# A minibinder against a Phaffomycetaceae protein-tyrosine-phosphatase

The starting design was an 88-residue helical minibinder that lay against a Phaffomycetaceae protein-tyrosine-phosphatase mainly through its first two helices. Nothing was assayed: all structures and effects on binding were predicted by a model.

Target sequence: MMMDQFQNKHAMANNISQLQPQKLSSNVWIGPLNSVAQNVFLSQNNIKYIIGIMPSQKCVYYLKSFSNDTSCCVSFDPNFNIQKLTEDEGELIMKFNSKFSNNLSYITDNKLSNSIITNIDFQKMLSDYLTLIHSIQEKDPQCGILLFSLNGNDNVLSTFAMAGIIDQHNCDISSAFSYLRSIRPSVAPIDEFGYYAHELMKFQLNNKALKQFGGDDGSTPTKIKRDARDALGEEGDIHHHSPRNVKRTIL

Starting design: SKEEIIEFLENIGRYAAVPAFEILDKSEDASEEDERDAVSRFEKLMKRVKELISTSDLSDPESVAEVLVQIAKLSREFLREVRRSLRR

Computed backbone of the complex, before any changes:
Amino acid sequence: MMMDQFQNKHAMANNISQLQPQKLSSNVWIGPLNSVAQNVFLSQNNIKYIIGIMPSQKCVYYLKSFSNDTSCCVSFDPNFNIQKLTEDEGELIMKFNSKFSNNLSYITDNKLSNSIITNIDFQKMLSDYLTLIHSIQEKDPQCGILLFSLNGNDNVLSTFAMAGIIDQHNCDISSAFSYLRSIRPSVAPIDEFGYYAHELMKFQLNNKALKQFGGDDGSTPTKIKRDARDALGEEGDIHHHSPRNVKRTIL
Amino acid sequence: SKEEIIEFLENIGRYAAVPAFEILDKSEDASEEDERDAVSRFEKLMKRVKELISTSDLSDPESVAEVLVQIAKLSREFLREVRRSLRR
């Protein structure tokens, strides 16, 4: 009888751990939908930003239904299609954006001005996410951020979390997933990521290249000038403005 | 602390919203009225959860374990109600 009671309590406790938000970094938490209404958690960790990774029409409805008025909310939805919304959904989206767009613009120095964030280019989605995270950390380093999806375990939410881990630690996908899994063991396995694993690979390679040049090569312009000159012919035409950099000026 | 225990127990009940909205999301026939009904039922669940917590001795580990069991039962009944409301 005592063993059965202990085993039941232990099994129940193990099943409960995934119901809670977990801390990814100094300021960022990850969790399921119920976390947005967990008032003691939100207050104790100074959560001022709630970021939903889910279909935006659902995100807006859930946040209206469950969240407190104390947080700035942002929705990231790679598949958002305004033309498929009902009239009521469109009204909720408009009210959501109207409520949060000014704070978003302020915190990001007008780099982000729409609280519904979507782009056909998923790399731009990840870039916008990191811009938001970095802007909050820079202007309000004591502010907490809650990253959520419905169950907190899906591949899309995990992709955004992993992008943050890769960005912060300059690590590969394998290491980022191991870290994420160590914090939140319930997340979907990496082989279920599909398309998003490909996008994380692209992101990892781009991130490594950026940090290599940004961190180490500021002192040897001659070698970099030759390499950059060879590479310019391979960059896309539209993105030739990439060189807001000193490398163009070393003429 | 007592406040941390209360928040923990309430959050166990609050998590029931996750499977409830998964049910609604998988239903192609679910309307906005079905979503509002599910939110209303969830509010009733949380009222019952809060009443259960308020009448329990949270300093006694056996009493806390019994509250967890009762929250699980209430959550399962809530989910059955959400499923039933979607049947034709």

On binder helix 1, Asn11 hydrogen-bonded to the target's Gln20, Asn34, Gln38 and Leu19 backbone. Binder Tyr15 rested on target Leu19, Pro32 and Asn34, and binder Phe21 on target Tyr62, Phe66 and Leu150. Binder Asp25 and, from helix 2, Glu35 formed salt bridges with target Lys58. Each design was compared with the parent sequence, the best found up to that point.

## The amide cluster beside helix 1

The complex with the Asn11Asp + Asp25Leu + Leu68Tyr design was predicted to bind less tightly than the starting one. No reliable pose emerged. Aspartate cannot donate hydrogen bonds as Asn11 could, and leucine cannot pair with target Lys58, so either may have mattered. Leu68, on helix 3, had only grazed the target.

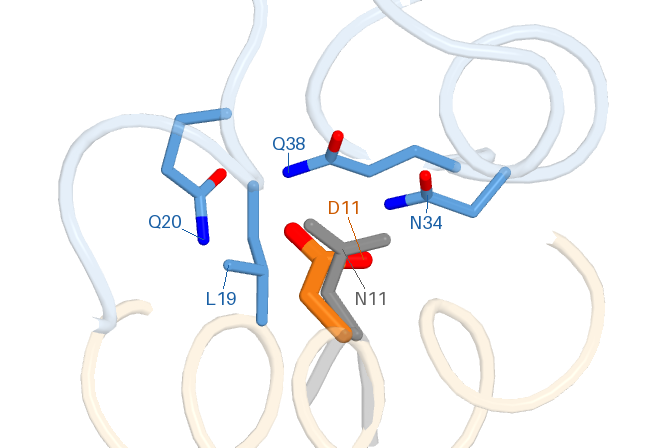
Asn11Asp laid onto the parent's pose near target Leu19, Gln20, Asn34 and Gln38, with the old side chain gray, the new one orange and target residues blue. Dashes in these pictures mark polar contacts in a single prediction; only those that persist from model to model count as bonds in the text.

With Asn11Ser + Asp34His + Leu68Ala, predicted binding weakened, and the binder again could not be placed with confidence. Serine may have been too short to span the target amides that Asn11 had reached. Binder Asp34 had made no lasting contact, and the starting design remained the parent sequence.

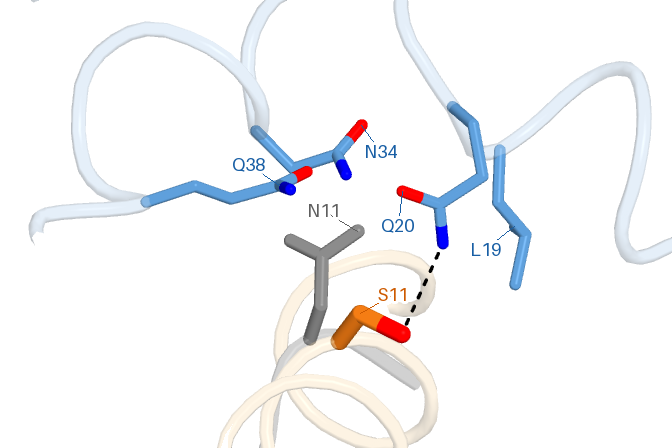
Asn11Ser beside target Leu19, Gln20, Asn34 and Gln38.

## Helix 2 and the target's Lys58–Tyr62 surface

For Arg14Ser + Glu32Asp + Glu35Tyr, the computed change in binding was a large increase, and this became the parent sequence. Arg14 had lain against target Asn34 and Ala37; in a shifted pose, the small serine hydrogen-bonded to target Asn34 and Gln38. On helix 2, Glu32 had hydrogen-bonded to target Thr86 but sat near the like charges of Asp88 and Glu89, whereas Asp32 bonded to target Tyr62. Tyr35 exchanged a salt bridge for packing across target Lys58, Cys59 and Tyr62. Broader packing and less repulsion plausibly both helped, though their shares could not be separated.

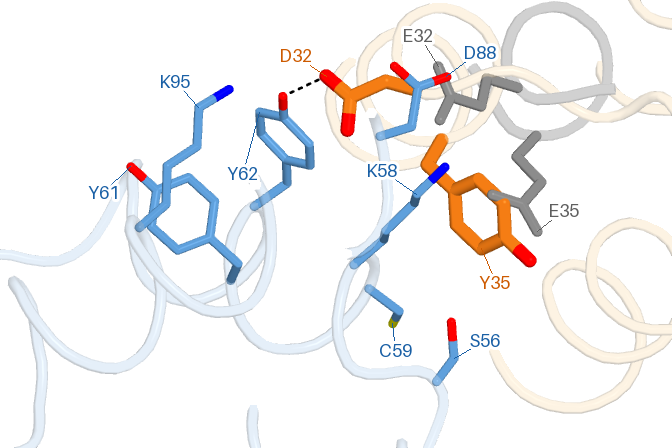
Glu32Asp and Glu35Tyr among target Lys58, Cys59, Tyr62 and Asp88.

The Asn11Ala + Asp25Glu + Tyr35Glu design showed a large loss in predicted affinity and was discarded. Glu35 recovered the salt bridge to target Lys58 but gave up the ring's packing on Cys59 and Tyr62. Ala11 only brushed target Gln20, Glu25 lost the aspartate's hydrogen bond to target Ser56, and the pose moved. The restored charge pair evidently could not offset these losses.

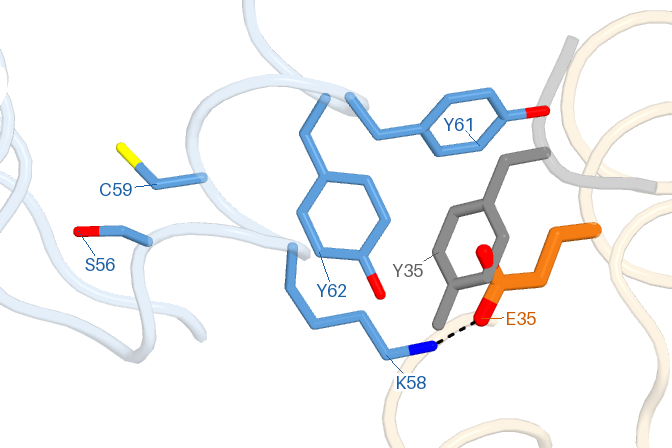
Tyr35Glu beside target Lys58, Cys59, Tyr61 and Tyr62.

## Helix 1 along the target's Ile16 and Leu19

Modelled on the target, Phe8Arg + Glu22Asp + Ser31Thr seemed no different as a binder, so the parent sequence stood. Arg8 largely gave up the phenylalanine's packing on target Ile16, Asp22 still rested on target Leu150, and position 31 stayed clear. Binder Asp32 also let go of target Tyr62, suggesting that neither lost contact was essential.

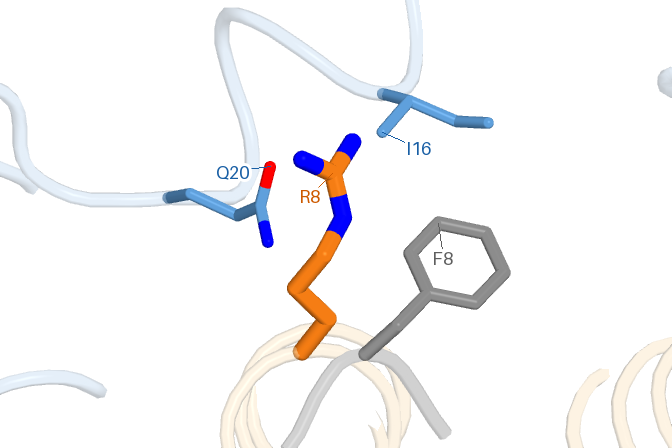
Phe8Arg near target Ile16 and Gln20.

The Ile12Val + Tyr15Phe + Asp32Glu complex was expected to bind about as tightly as the parent's, and the mutations were not kept. Phe15 preserved the packing on target Leu19, Pro32 and Asn34, so the ring appeared to matter more than the hydroxyl. The shorter Val12 drew back from target Leu19. Glu32 gained a salt bridge to target Lys95 but approached the acidic Asp88, effects that may have cancelled.

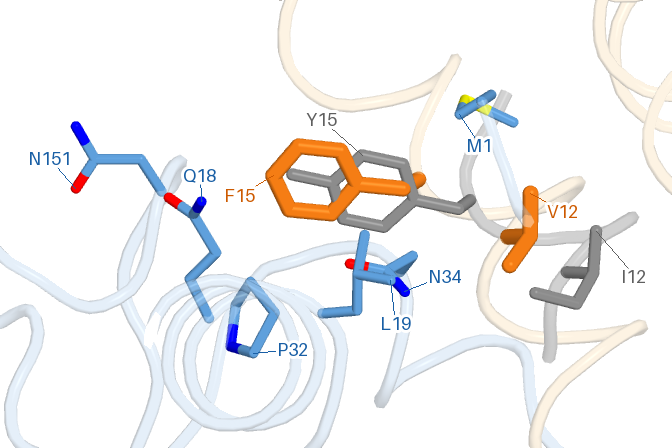
Tyr15Phe and Ile12Val near target Leu19, Pro32 and Asn34.

With Glu10Lys + Tyr15Arg + Phe42Tyr, predicted binding fell sharply, and the design was dropped. The pose shifted, and Arg15 held only target Leu19, losing Pro32 and Asn34; a flexible, charged chain probably replaced the flat ring poorly. Phe42 had packed on target Ala37 and Leu63, but the more polar Tyr42 scarcely reached Leu63. Position 10 went from marginal contact to none that lasted.

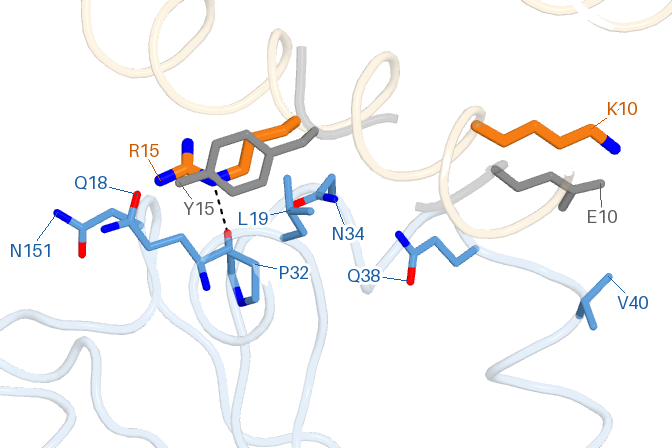
Tyr15Arg and Glu10Lys with target Leu19, Pro32, Asn34, Gln38 and Val40.

## The ends of helix 2

For Asp29Arg + Asp32Asn + Met46Lys, the computed change in binding was an increase, giving a new parent sequence. Asn32 left target Tyr62, hydrogen-bonded to the backbone of target Asp88 and packed on Asp88 and Leu92. A neutral amide could presumably settle there without a carboxylate's repulsion. Met46 had barely met target Gln38, whereas Lys46 donated a hydrogen bond to the target's Ala37 backbone. Loop position 29 made no stable contact before or after, and no mutation could be credited alone.

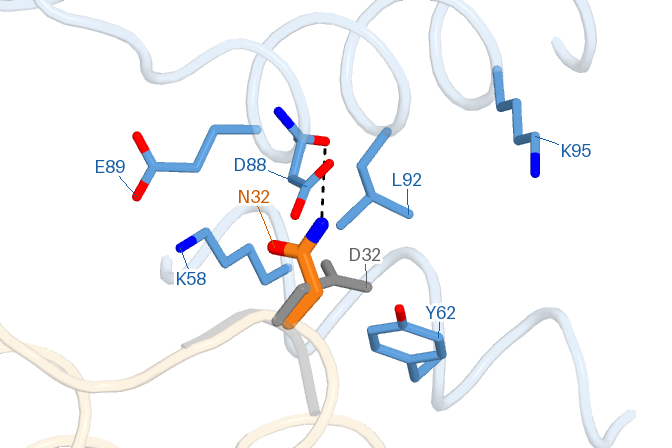
Asp32Asn among target Tyr62, Asp88, Glu89 and Leu92.

## The central packing surface

The Glu10Ile + Phe21Ile + Arg36Lys design suffered a large loss in predicted affinity and was set aside. It yielded no dependable pose. In the parent, Phe21 had packed on target Leu33 and Cys59, a space that branched isoleucine might have filled poorly. Arg36 had rested on target Tyr62, while Glu10 was peripheral.

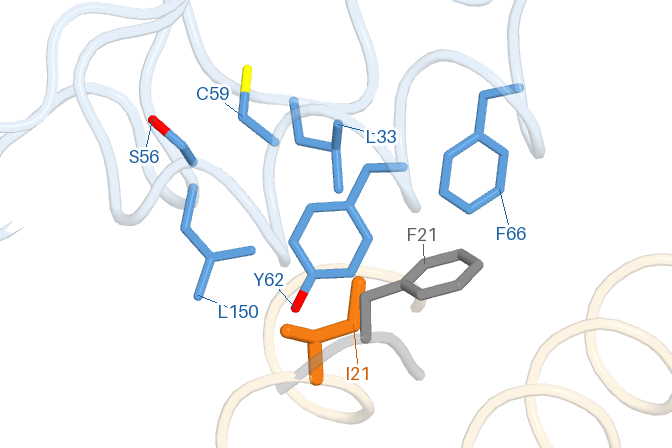
Phe21Ile near target Leu33, Cys59, Tyr62 and Leu150.

In the modelled complex, Ser14Asn + Tyr15Arg + Val39Met appeared a much weaker binder and was not retained. Asn14 lost the serine's hydrogen bonds to target Asn34 and Gln38, and Arg15 again missed target Pro32. Val39 had touched target Tyr62, Leu63 and Phe66, but Met39 kept only Tyr62. The pose shifted and other helix 1 contacts fell away, as if the longer side chains disturbed a close fit.

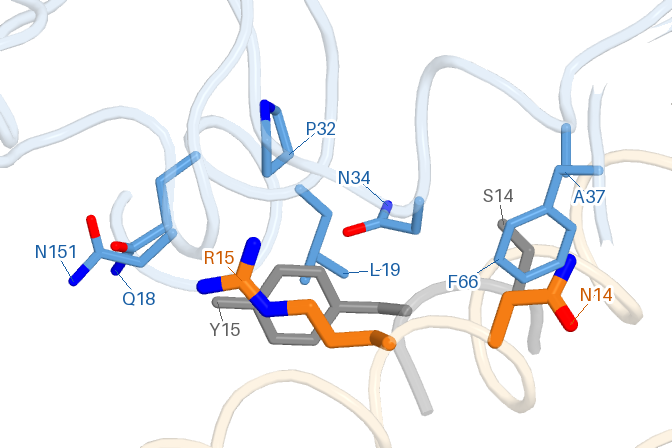
Tyr15Arg and Ser14Asn near target Leu19, Pro32, Asn34 and Ala37.

The complex with Phe8Leu + Phe21Tyr + Tyr35Trp was predicted to bind far less tightly, leaving the parent sequence in place. Without a trustworthy pose, the cause was uncertain. Phe21 and Tyr35 had both packed on target Cys59, so an added hydroxyl and a larger ring may have crowded that spot. Leucine also shrank the side chain facing target Ile16.

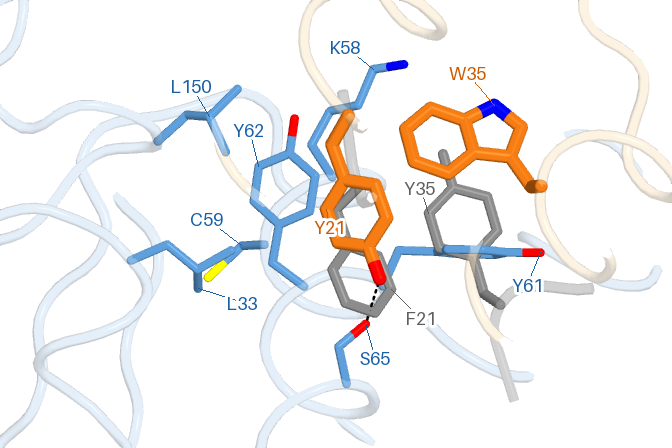
Phe21Tyr and Tyr35Trp near target Leu33, Lys58, Cys59 and Tyr62.

With Phe8His + Ser14Lys + Tyr35Phe, computed binding weakened greatly, and the design was rejected. Lys14 reached the target's Ala37 backbone in place of Asn34 and Gln38, and His8 left target Ile16. Phe35 kept target Lys58 but lost Cys59 and Tyr62. Because the whole pose moved, this could have reflected the bulkier residue 14 as much as the missing hydroxyl.

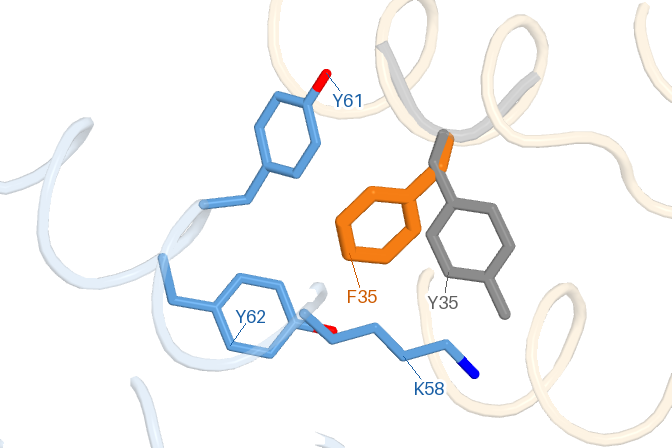
Tyr35Phe with the old binder laid onto the new pose, beside target Lys58, Tyr61 and Tyr62.

For Asn11Arg + Val18Tyr + Ala30Gln, the predicted change in binding was a large decrease, and none was carried forward. The model found no convincing placement. Val18 had fitted against target Leu150 and Asn151, and Asn11 against target Gln20; much larger side chains may not have had room. Ala30 had only skimmed target Lys58.

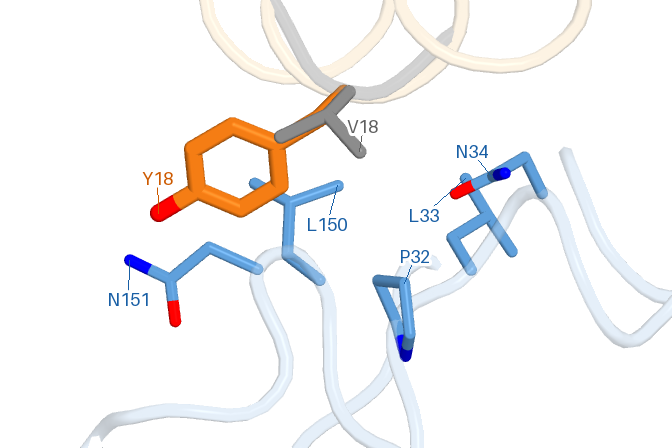
Val18Tyr laid onto the parent's pose near target Pro32, Leu33, Leu150 and Asn151.

## Flanking positions on both helices

The Ile5Thr + Ile12Val + Arg36Lys design showed a gain in predicted affinity and became the parent sequence. Lys36 packed on target Tyr62 as arginine had, Val12 loosened its contact with target Leu19, and position 5 stayed off the interface. These contacts did not explain the gain. The result did suggest that Arg36Lys had not by itself caused the earlier loss alongside Phe21Ile.

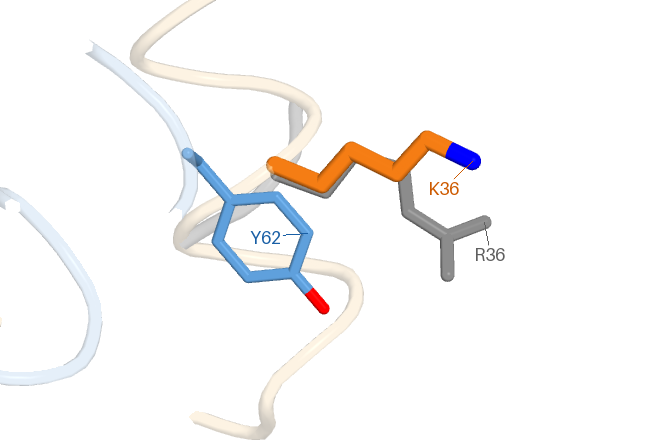
Arg36Lys beside target Tyr62.

Modelled against the target, Asn11Ala + Phe42Leu + Gln70Glu seemed a weaker binder and was not adopted. Ala11 still touched target Gln20 but could not make the asparagine's hydrogen bonds to target Asn34 and Gln38. Leu42 met target Tyr62 instead of the Ala37 and Leu63 that the ring had covered. Position 70 lay away from the target, making those losses the likelier causes.

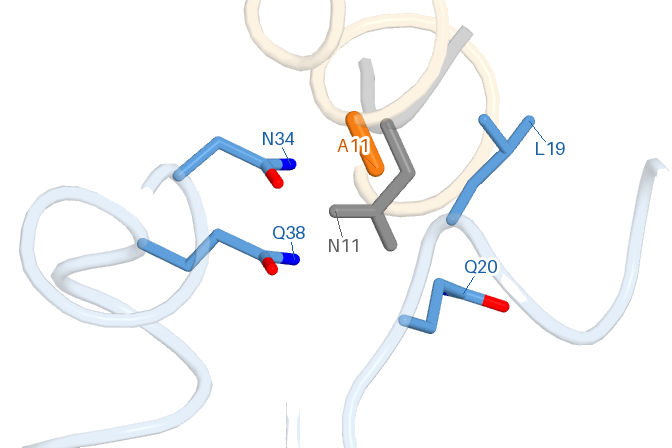
Asn11Ala beside target Leu19, Gln20, Asn34 and Gln38.

## What the target favored

The best design carried Ile5Thr + Ile12Val + Arg14Ser + Asp29Arg + Glu32Asn + Glu35Tyr + Arg36Lys + Met46Lys. It had a confidently modelled interface and was predicted to bind far better than the start.

Final sequence: SKEETIEFLENVGSYAAVPAFEILDKSERASNEDYKDAVSRFEKLKKRVKELISTSDLSDPESVAEVLVQIAKLSREFLREVRRSLRR

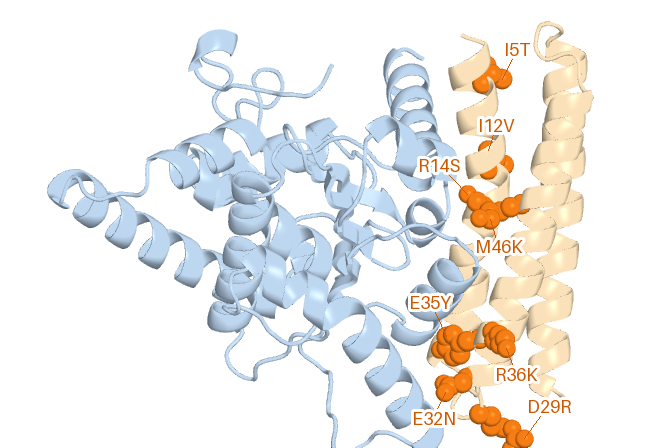
The final complex, with the target pale blue, the binder pale orange and side chains that differ from the start as orange spheres.

Since mutations always came in groups, single-position preferences remained inferences. On binder helix 1, the predictions favored small hydrogen-bonding residues, Asn11 and Ser14, against the target's Asn34 and Gln38. They also favored an aromatic ring at 15 over target Leu19 and Pro32, compact Val18 beside target Leu150, Phe21 on target Leu33 and Cys59, and Asp25 at target Ser56.

On helix 2, they favored Tyr35 across target Lys58, Cys59 and Tyr62, with Val39 and Phe42 covering the hydrophobic surface around target Leu63. Neutral Asn32 and Lys46 suited the ends, where target backbone was available for hydrogen bonding. Binder positions 8, 12 and 22 tolerated some change. The predictions argued against replacing Asn11, putting arginine at 15, enlarging residues 14, 18 or 39, altering the rings at 21, 35 or 42, or trading the packing of Tyr35 for a salt bridge.